# Recognition of the RelE toxin by a helical minibinder

RelE is the toxin of the RelE/RelB toxin-antitoxin system, and the protein considered here comes from Bacteroidales.

Target sequence: MKITIVPSERFKKSFKRLSRKYVSLKSDYLIFEQELIEDYELGISLGGGFRKVRLAIHSKSKGKSGGARIITYGLLLKIEEGVIILVDIYDKSEKETLTEKEYIKILQDFINNEL

The binding site combines strands with a helix near the target's C-terminus. The strands supply a nonpolar surface of V6, Y73, L75, L77, V83 and I85, along with the polar K2, T4 and E81. The helix contributes I104, L107, F110 and I111, as well as E100, Q108 and E114. Loops add K78, I79 and L115.

The binder is a 94-residue minibinder that meets this site mainly through its third helix.

Starting sequence: SIEEEIEKLIDEFKKIVEEDEDMTEEEIAALAEEYIKRIKKIVKKEQKKYNKKAESEEESTKNSLRLSILLLAAILQIKRIVKEVIEEREKEKQ

All structures and binding outcomes described here are computational predictions, and none has been measured. Each round changes the best binder so far, called the reference, and is compared with it. The starting design is the first reference.

## Round 1: L65->F

L65->F leaves predicted binding about the same. The leucine, on helix 3, rests against target L107 and Q108. The larger phenylalanine keeps L107 and reaches the aromatic target residues F50 and Y73, but the binder shifts. Binder I69 loses target I85 and L107, for example, while binder L72 gains target L75. The new contacts seem only to offset the lost ones, and the change is not kept.

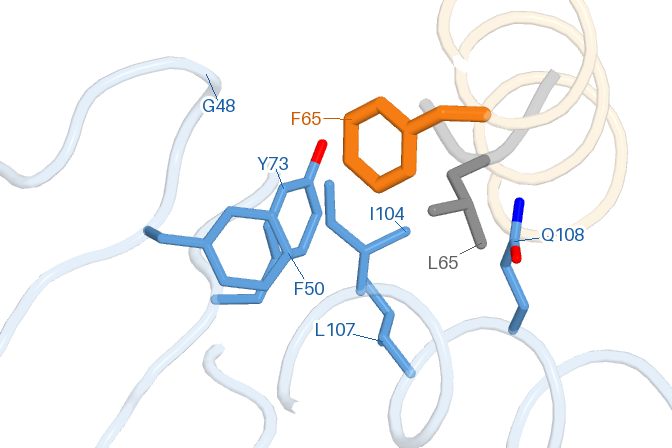
L65->F near target F50, Y73, L107 and Q108, with the old side chain gray, the new one orange and target residues blue. These views use one predicted model apiece and draw its polar contacts as dashes; the discussion ignores those that don't recur across predictions.

## Round 2: E58->K + L65->H + R66->H

Together, E58->K + L65->H + R66->H bring a large predicted loss. In the reference, E58 has no lasting target contact, L65 lies against target L107 and Q108, and R66 grazes target Y73 and L75. The variant cannot be placed reliably on the target. A polar histidine may be a poor substitute for leucine beside L107, though the three effects cannot be separated.

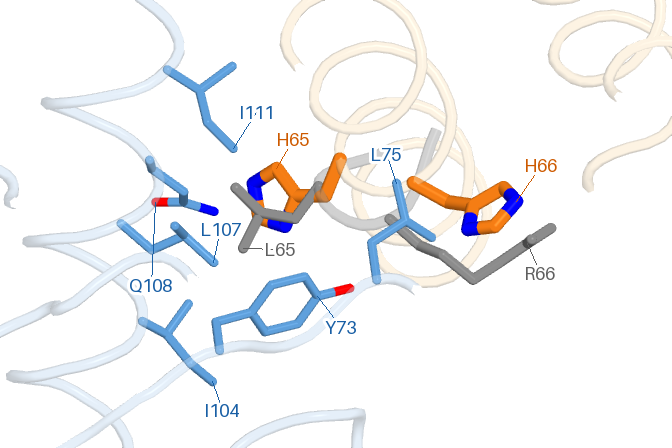
L65->H and R66->H with target Y73, L75, L107 and Q108.

## Round 3: K62->R + R66->Y + R80->Y

The variant K62->R + R66->Y + R80->Y is predicted to bind far worse. K62 and R66 make only glancing contacts, whereas R80 forms a salt bridge with target E81, hydrogen-bonds to target T4 and lies along target K2 despite their like charges. No dependable binding geometry emerges for the variant. Tyrosine cannot form that salt bridge, making position 80 a plausible, though unproven, source of the loss.

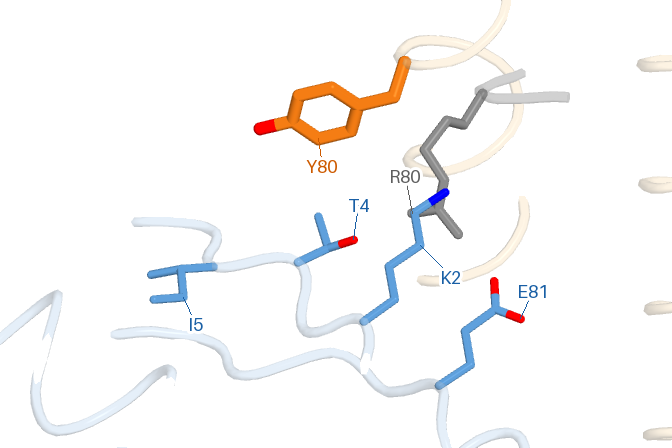
R80->Y with target K2, T4 and E81.

## Round 4: D11->I

D11->I makes no appreciable difference to predicted binding. The aspartate, on helix 1, has no persistent partner on the target. Isoleucine just brushes the target's loop residue I79, which binder Q77 now also meets. These peripheral contacts appear to add little, and the reference stands.

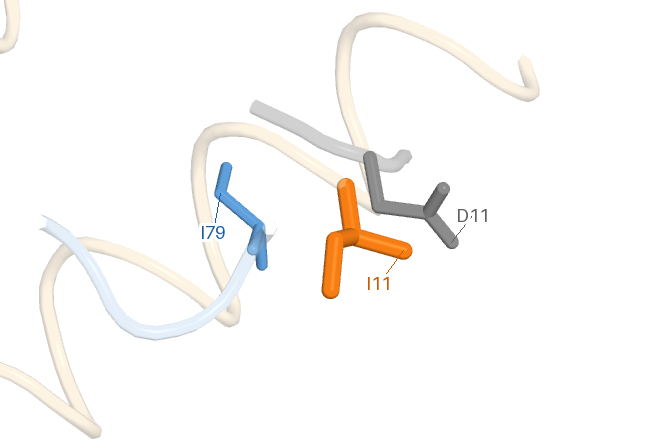
D11->I beside target I79.

## Round 5: R80->K

R80->K gives a predicted loss, and the placement of the binder becomes uncertain. Lysine preserves the positive charge, but it is shorter and lacks arginine's flat guanidinium group, which can donate hydrogen bonds in several directions. Engaging target E81 and T4 together probably takes more than charge alone. Arginine stays.

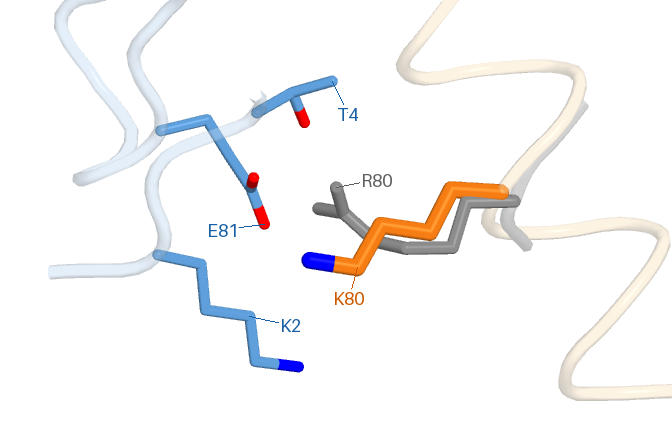
R80->K with target K2, T4 and E81.

## Round 6: E84->I

With E84->I, the binder is predicted to bind worse. The glutamate, one helical turn beyond R80, forms a salt bridge with target K2, which isoleucine cannot do. The variant's position on the target is left unresolved. The acid may serve twice over, by holding K2 and by easing its repulsion from binder R80, and it is retained.

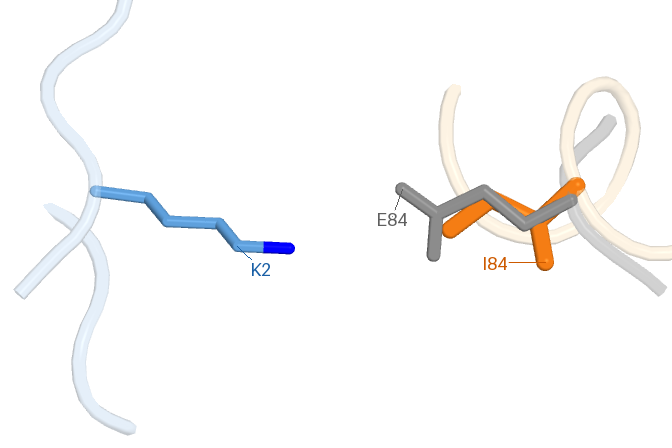
E84->I beside target K2.

## Round 7: A73->V + Q77->E

A predicted loss follows A73->V + Q77->E. In the reference, the small A73 fits against target L77 and V83, and Q77 lies against target E81. The variant has no trustworthy bound arrangement. Branched valine could crowd a close fit, and glutamate could repel E81, so either change or both may be responsible.

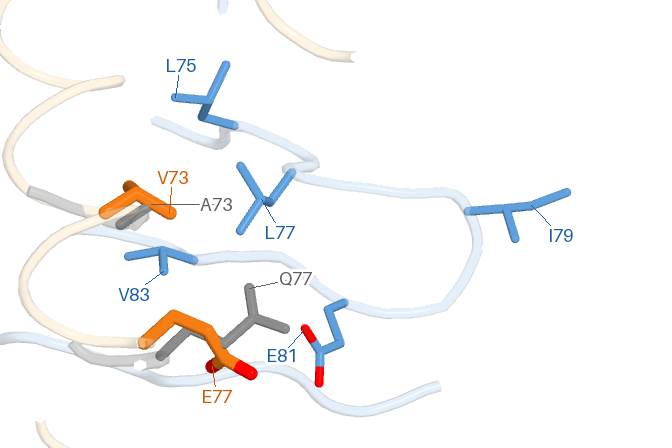
A73->V and Q77->E with target L77, E81 and V83.

## Round 8: R80->H

R80->H produces a large predicted loss, again without a well-defined complex. Histidine is much shorter than arginine and mostly uncharged at neutral pH, so it is unlikely to pair with target E81 while reaching T4. Since lysine costs less, a reasonable reading is that positive charge and length supply part of what this position needs, and the guanidinium group supplies the rest.

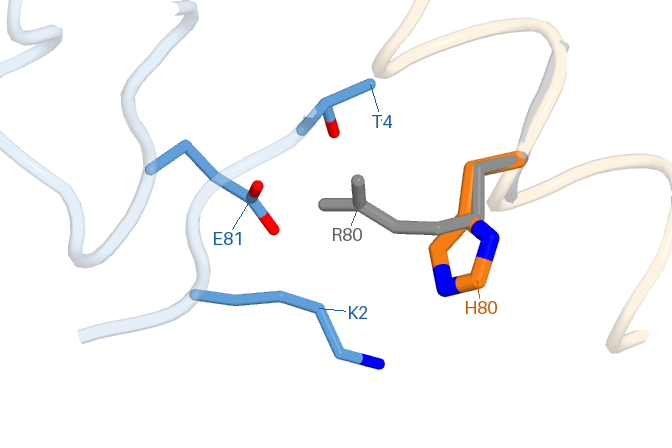
R80->H laid onto the reference's pose, with target K2, T4 and E81.

## Round 9: E58->P

E58->P yields a large predicted gain and becomes the reference. Neither residue makes a lasting target contact at this position, early in helix 3, and the new contact is elsewhere, between binder S68 and target I111. The contacts do not account for so large an effect. Proline may settle the start of the helix, or removing an acid near target E100 may help.

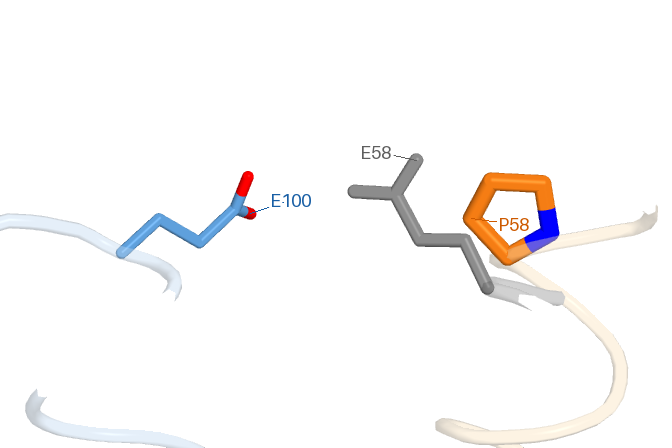
E58->P with target E100.

## Round 10: L72->Q

The binder carrying L72->Q is predicted to bind far worse. The leucine sits against I111 on the target helix, and with glutamine the binder finds no convincing placement. An amide is costly to bury without hydrogen-bond partners, which suggests that this position needs a nonpolar side chain. The change is discarded.

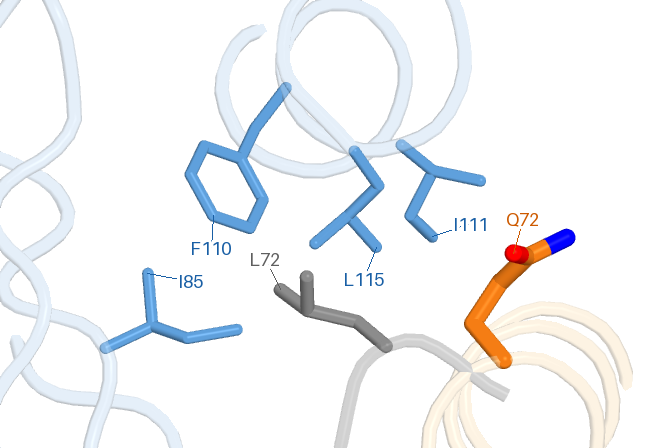
L72->Q among target I85, F110, I111 and L115.

## Round 11: K62->R + R66->E + L70->H

K62->R + R66->E + L70->H amounts to a large predicted loss. In the current reference, K62 forms a salt bridge with target E100 and leans on I104, whereas arginine merely skims target G48. E66 grazes target Y73, and H70 still meets target L75, as leucine did. Helix 1 also loses its contacts with target K78. The broken salt bridges and the added polarity beside a nonpolar strand could all contribute, and none of the changes is kept.

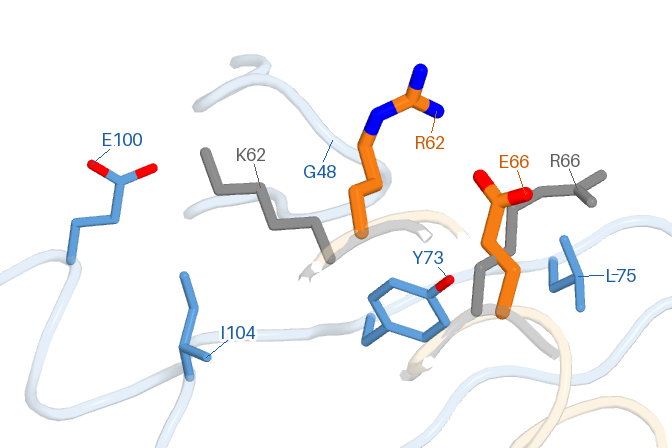
K62->R and R66->E with target G48, Y73, L75, E100 and I104.

## Round 12: I69->V + L71->Y

Predicted binding is essentially unchanged by I69->V + L71->Y. Valine keeps isoleucine's contacts with target Y73, L75, I85 and I111, giving up only L107. Tyrosine meets target L115 just as leucine does. Both positions seem to allow some variation in size while the nonpolar contact survives, but the reference remains as it was.

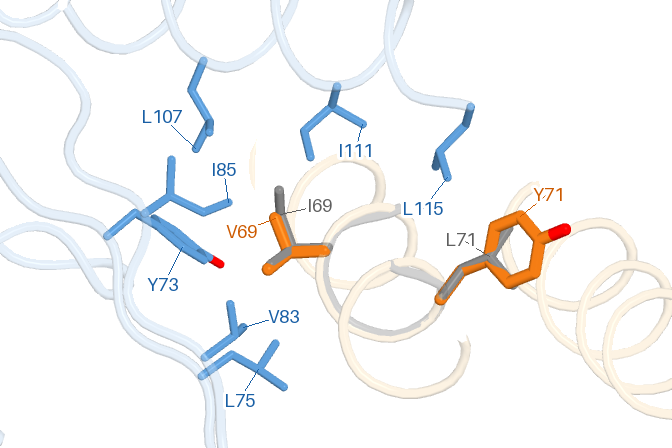
I69->V and L71->Y with target Y73, L75, I85, L107, I111 and L115.

## Round 13: L76->E

For L76->E, the result is a large predicted loss. The leucine only lightly touches target T4, V6 and V83. Glutamate holds no target contact, and binder S68 loses target I111. Placing a charge over this largely nonpolar surface probably carries a desolvation cost, so even a light contact can impose strict chemistry. Leucine stays.

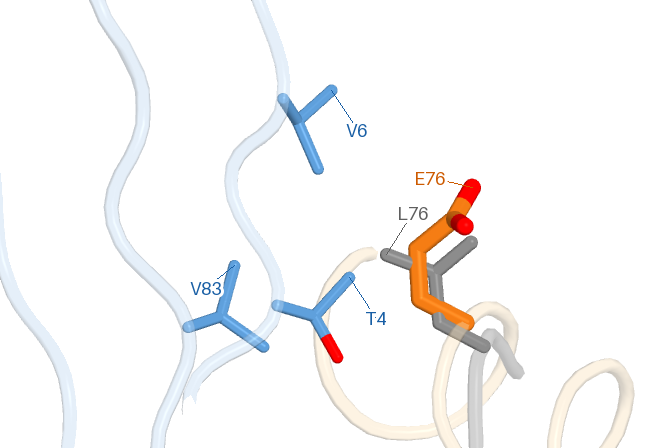
L76->E with target T4, V6 and V83.

## Round 14: L72->F + Q77->M

L72->F + Q77->M is predicted to bind better and becomes the reference. Where leucine meets only target I111, phenylalanine also reaches V6, I85 and E114, spanning the target's strands and helix. Methionine gives up glutamine's hydrogen bond to target E81 but lies against both that residue and target L77.

Helix 1 changes its grip too. Binder E4 replaces D11 in a salt bridge with target K78, and binder E7 hydrogen-bonds to the K78 backbone. Fuller nonpolar packing at position 72 would fit both this result and the loss with glutamine there, although neither change is tested alone.

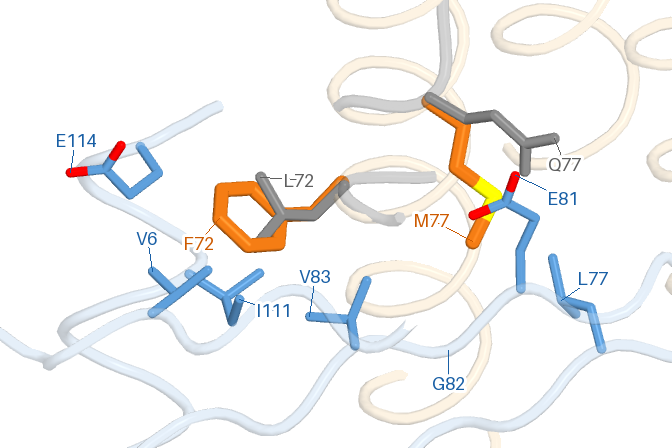
L72->F and Q77->M with target V6, L77, E81, V83, I111 and E114.

## Round 15: R66->Y + I69->V + M77->I

R66->Y + I69->V + M77->I delivers a predicted gain, and all three changes are carried forward. Tyrosine settles against target L75, which arginine only grazes. Valine preserves isoleucine's contacts with target Y73, L75, L107 and I111. Isoleucine at 77 keeps target E81 but no longer lies against target L77.

An aromatic ring covering L75 is a plausible benefit, but its share cannot be isolated. The same tyrosine is part of the loss in round 3, where the accompanying removal of R80 may mask any advantage.

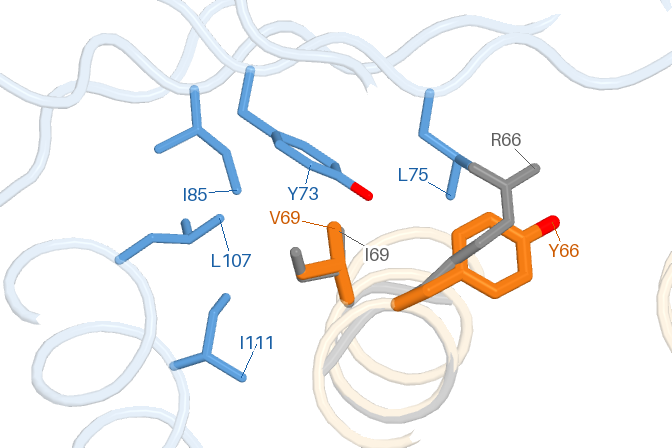
R66->Y and I69->V with target Y73, L75, L107 and I111.

## Round 16: K8->E

K8->E has a neutral predicted outcome. Neither side chain at this helix 1 position engages the target, which is probably why reversing the charge matters so little. The reference keeps its lysine.

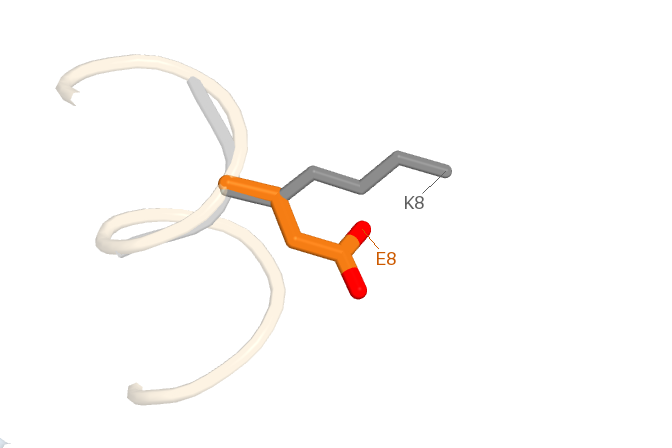
K8->E, with no target residue close enough to be drawn.

## Round 17: P58->K + R89->N

The pair P58->K + R89->N is predicted to bind about as well as the reference, and is not adopted. Lysine makes a faint contact with target E100 that proline lacks, and position 89 stays clear of the target with either residue. Proline thus seems dispensable in this background, hinting that the gain in round 9 owes something to removing glutamate.

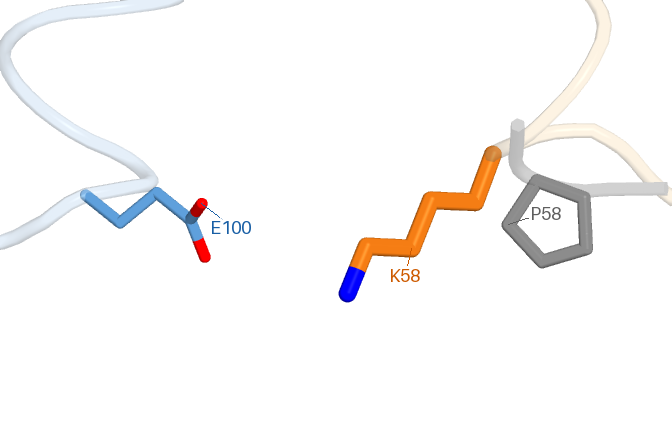
P58->K with target E100.

## Round 18: I75->A + R89->N

Neither a predicted gain nor a predicted loss comes from I75->A + R89->N. Alanine gives up isoleucine's marginal contact with target L115, and position 89 again has no partner. Both appear to contribute little to recognition, and the reference is unchanged.

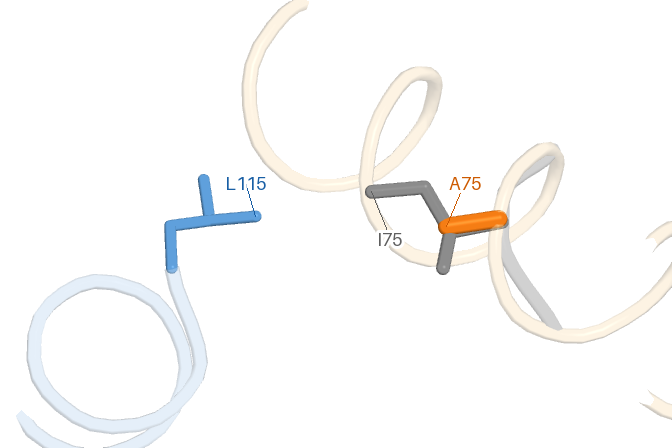
I75->A with target L115.

## The final design

The best design is the reference from round 15, which differs from the start by E58->P + R66->Y + I69->V + L72->F + Q77->I. It is predicted to bind far better than the starting design, and its interface is modelled with confidence.

Final sequence: SIEEEIEKLIDEFKKIVEEDEDMTEEEIAALAEEYIKRIKKIVKKEQKKYNKKAESEPESTKNSLYLSVLLFAAILIIKRIVKEVIEEREKEKQ

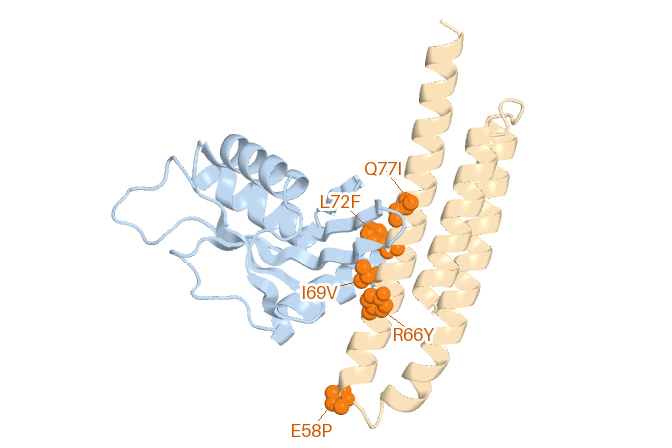
The whole final complex, with the target pale blue, the binder pale orange and the side chains that differ from the start as orange spheres.

## What RelE asks of a binder

The predictions favor a helix that lays nonpolar side chains between the target's strands and its C-terminal helix. Binder position 72 suits a large hydrophobic residue, with phenylalanine reaching target V6, I85, F110, I111 and E114 in the final model. Position 69 takes valine or isoleucine against target Y73, L75 and I111. Around them, binder L65 covers target L107, Y66 and L70 cover L75, L71 meets L115, and A73 and L76 meet V83. Methionine or isoleucine serves at 77.

At the edges, the predictions favor specific polar pairings: arginine at 80 for target E81, glutamate at 84 for target K2 and, less certainly, lysine at 62 for target E100. On helix 1, binder E7 and I10 hold the target loop around K78 and I79. Proline or lysine appears preferable to glutamate at 58, while positions 8, 11, 75 and 89 tolerate the substitutions tried.

The clearest things to avoid, by these predictions, are a polar side chain at 72, an acid at 76, and replacement of either R80 or E84.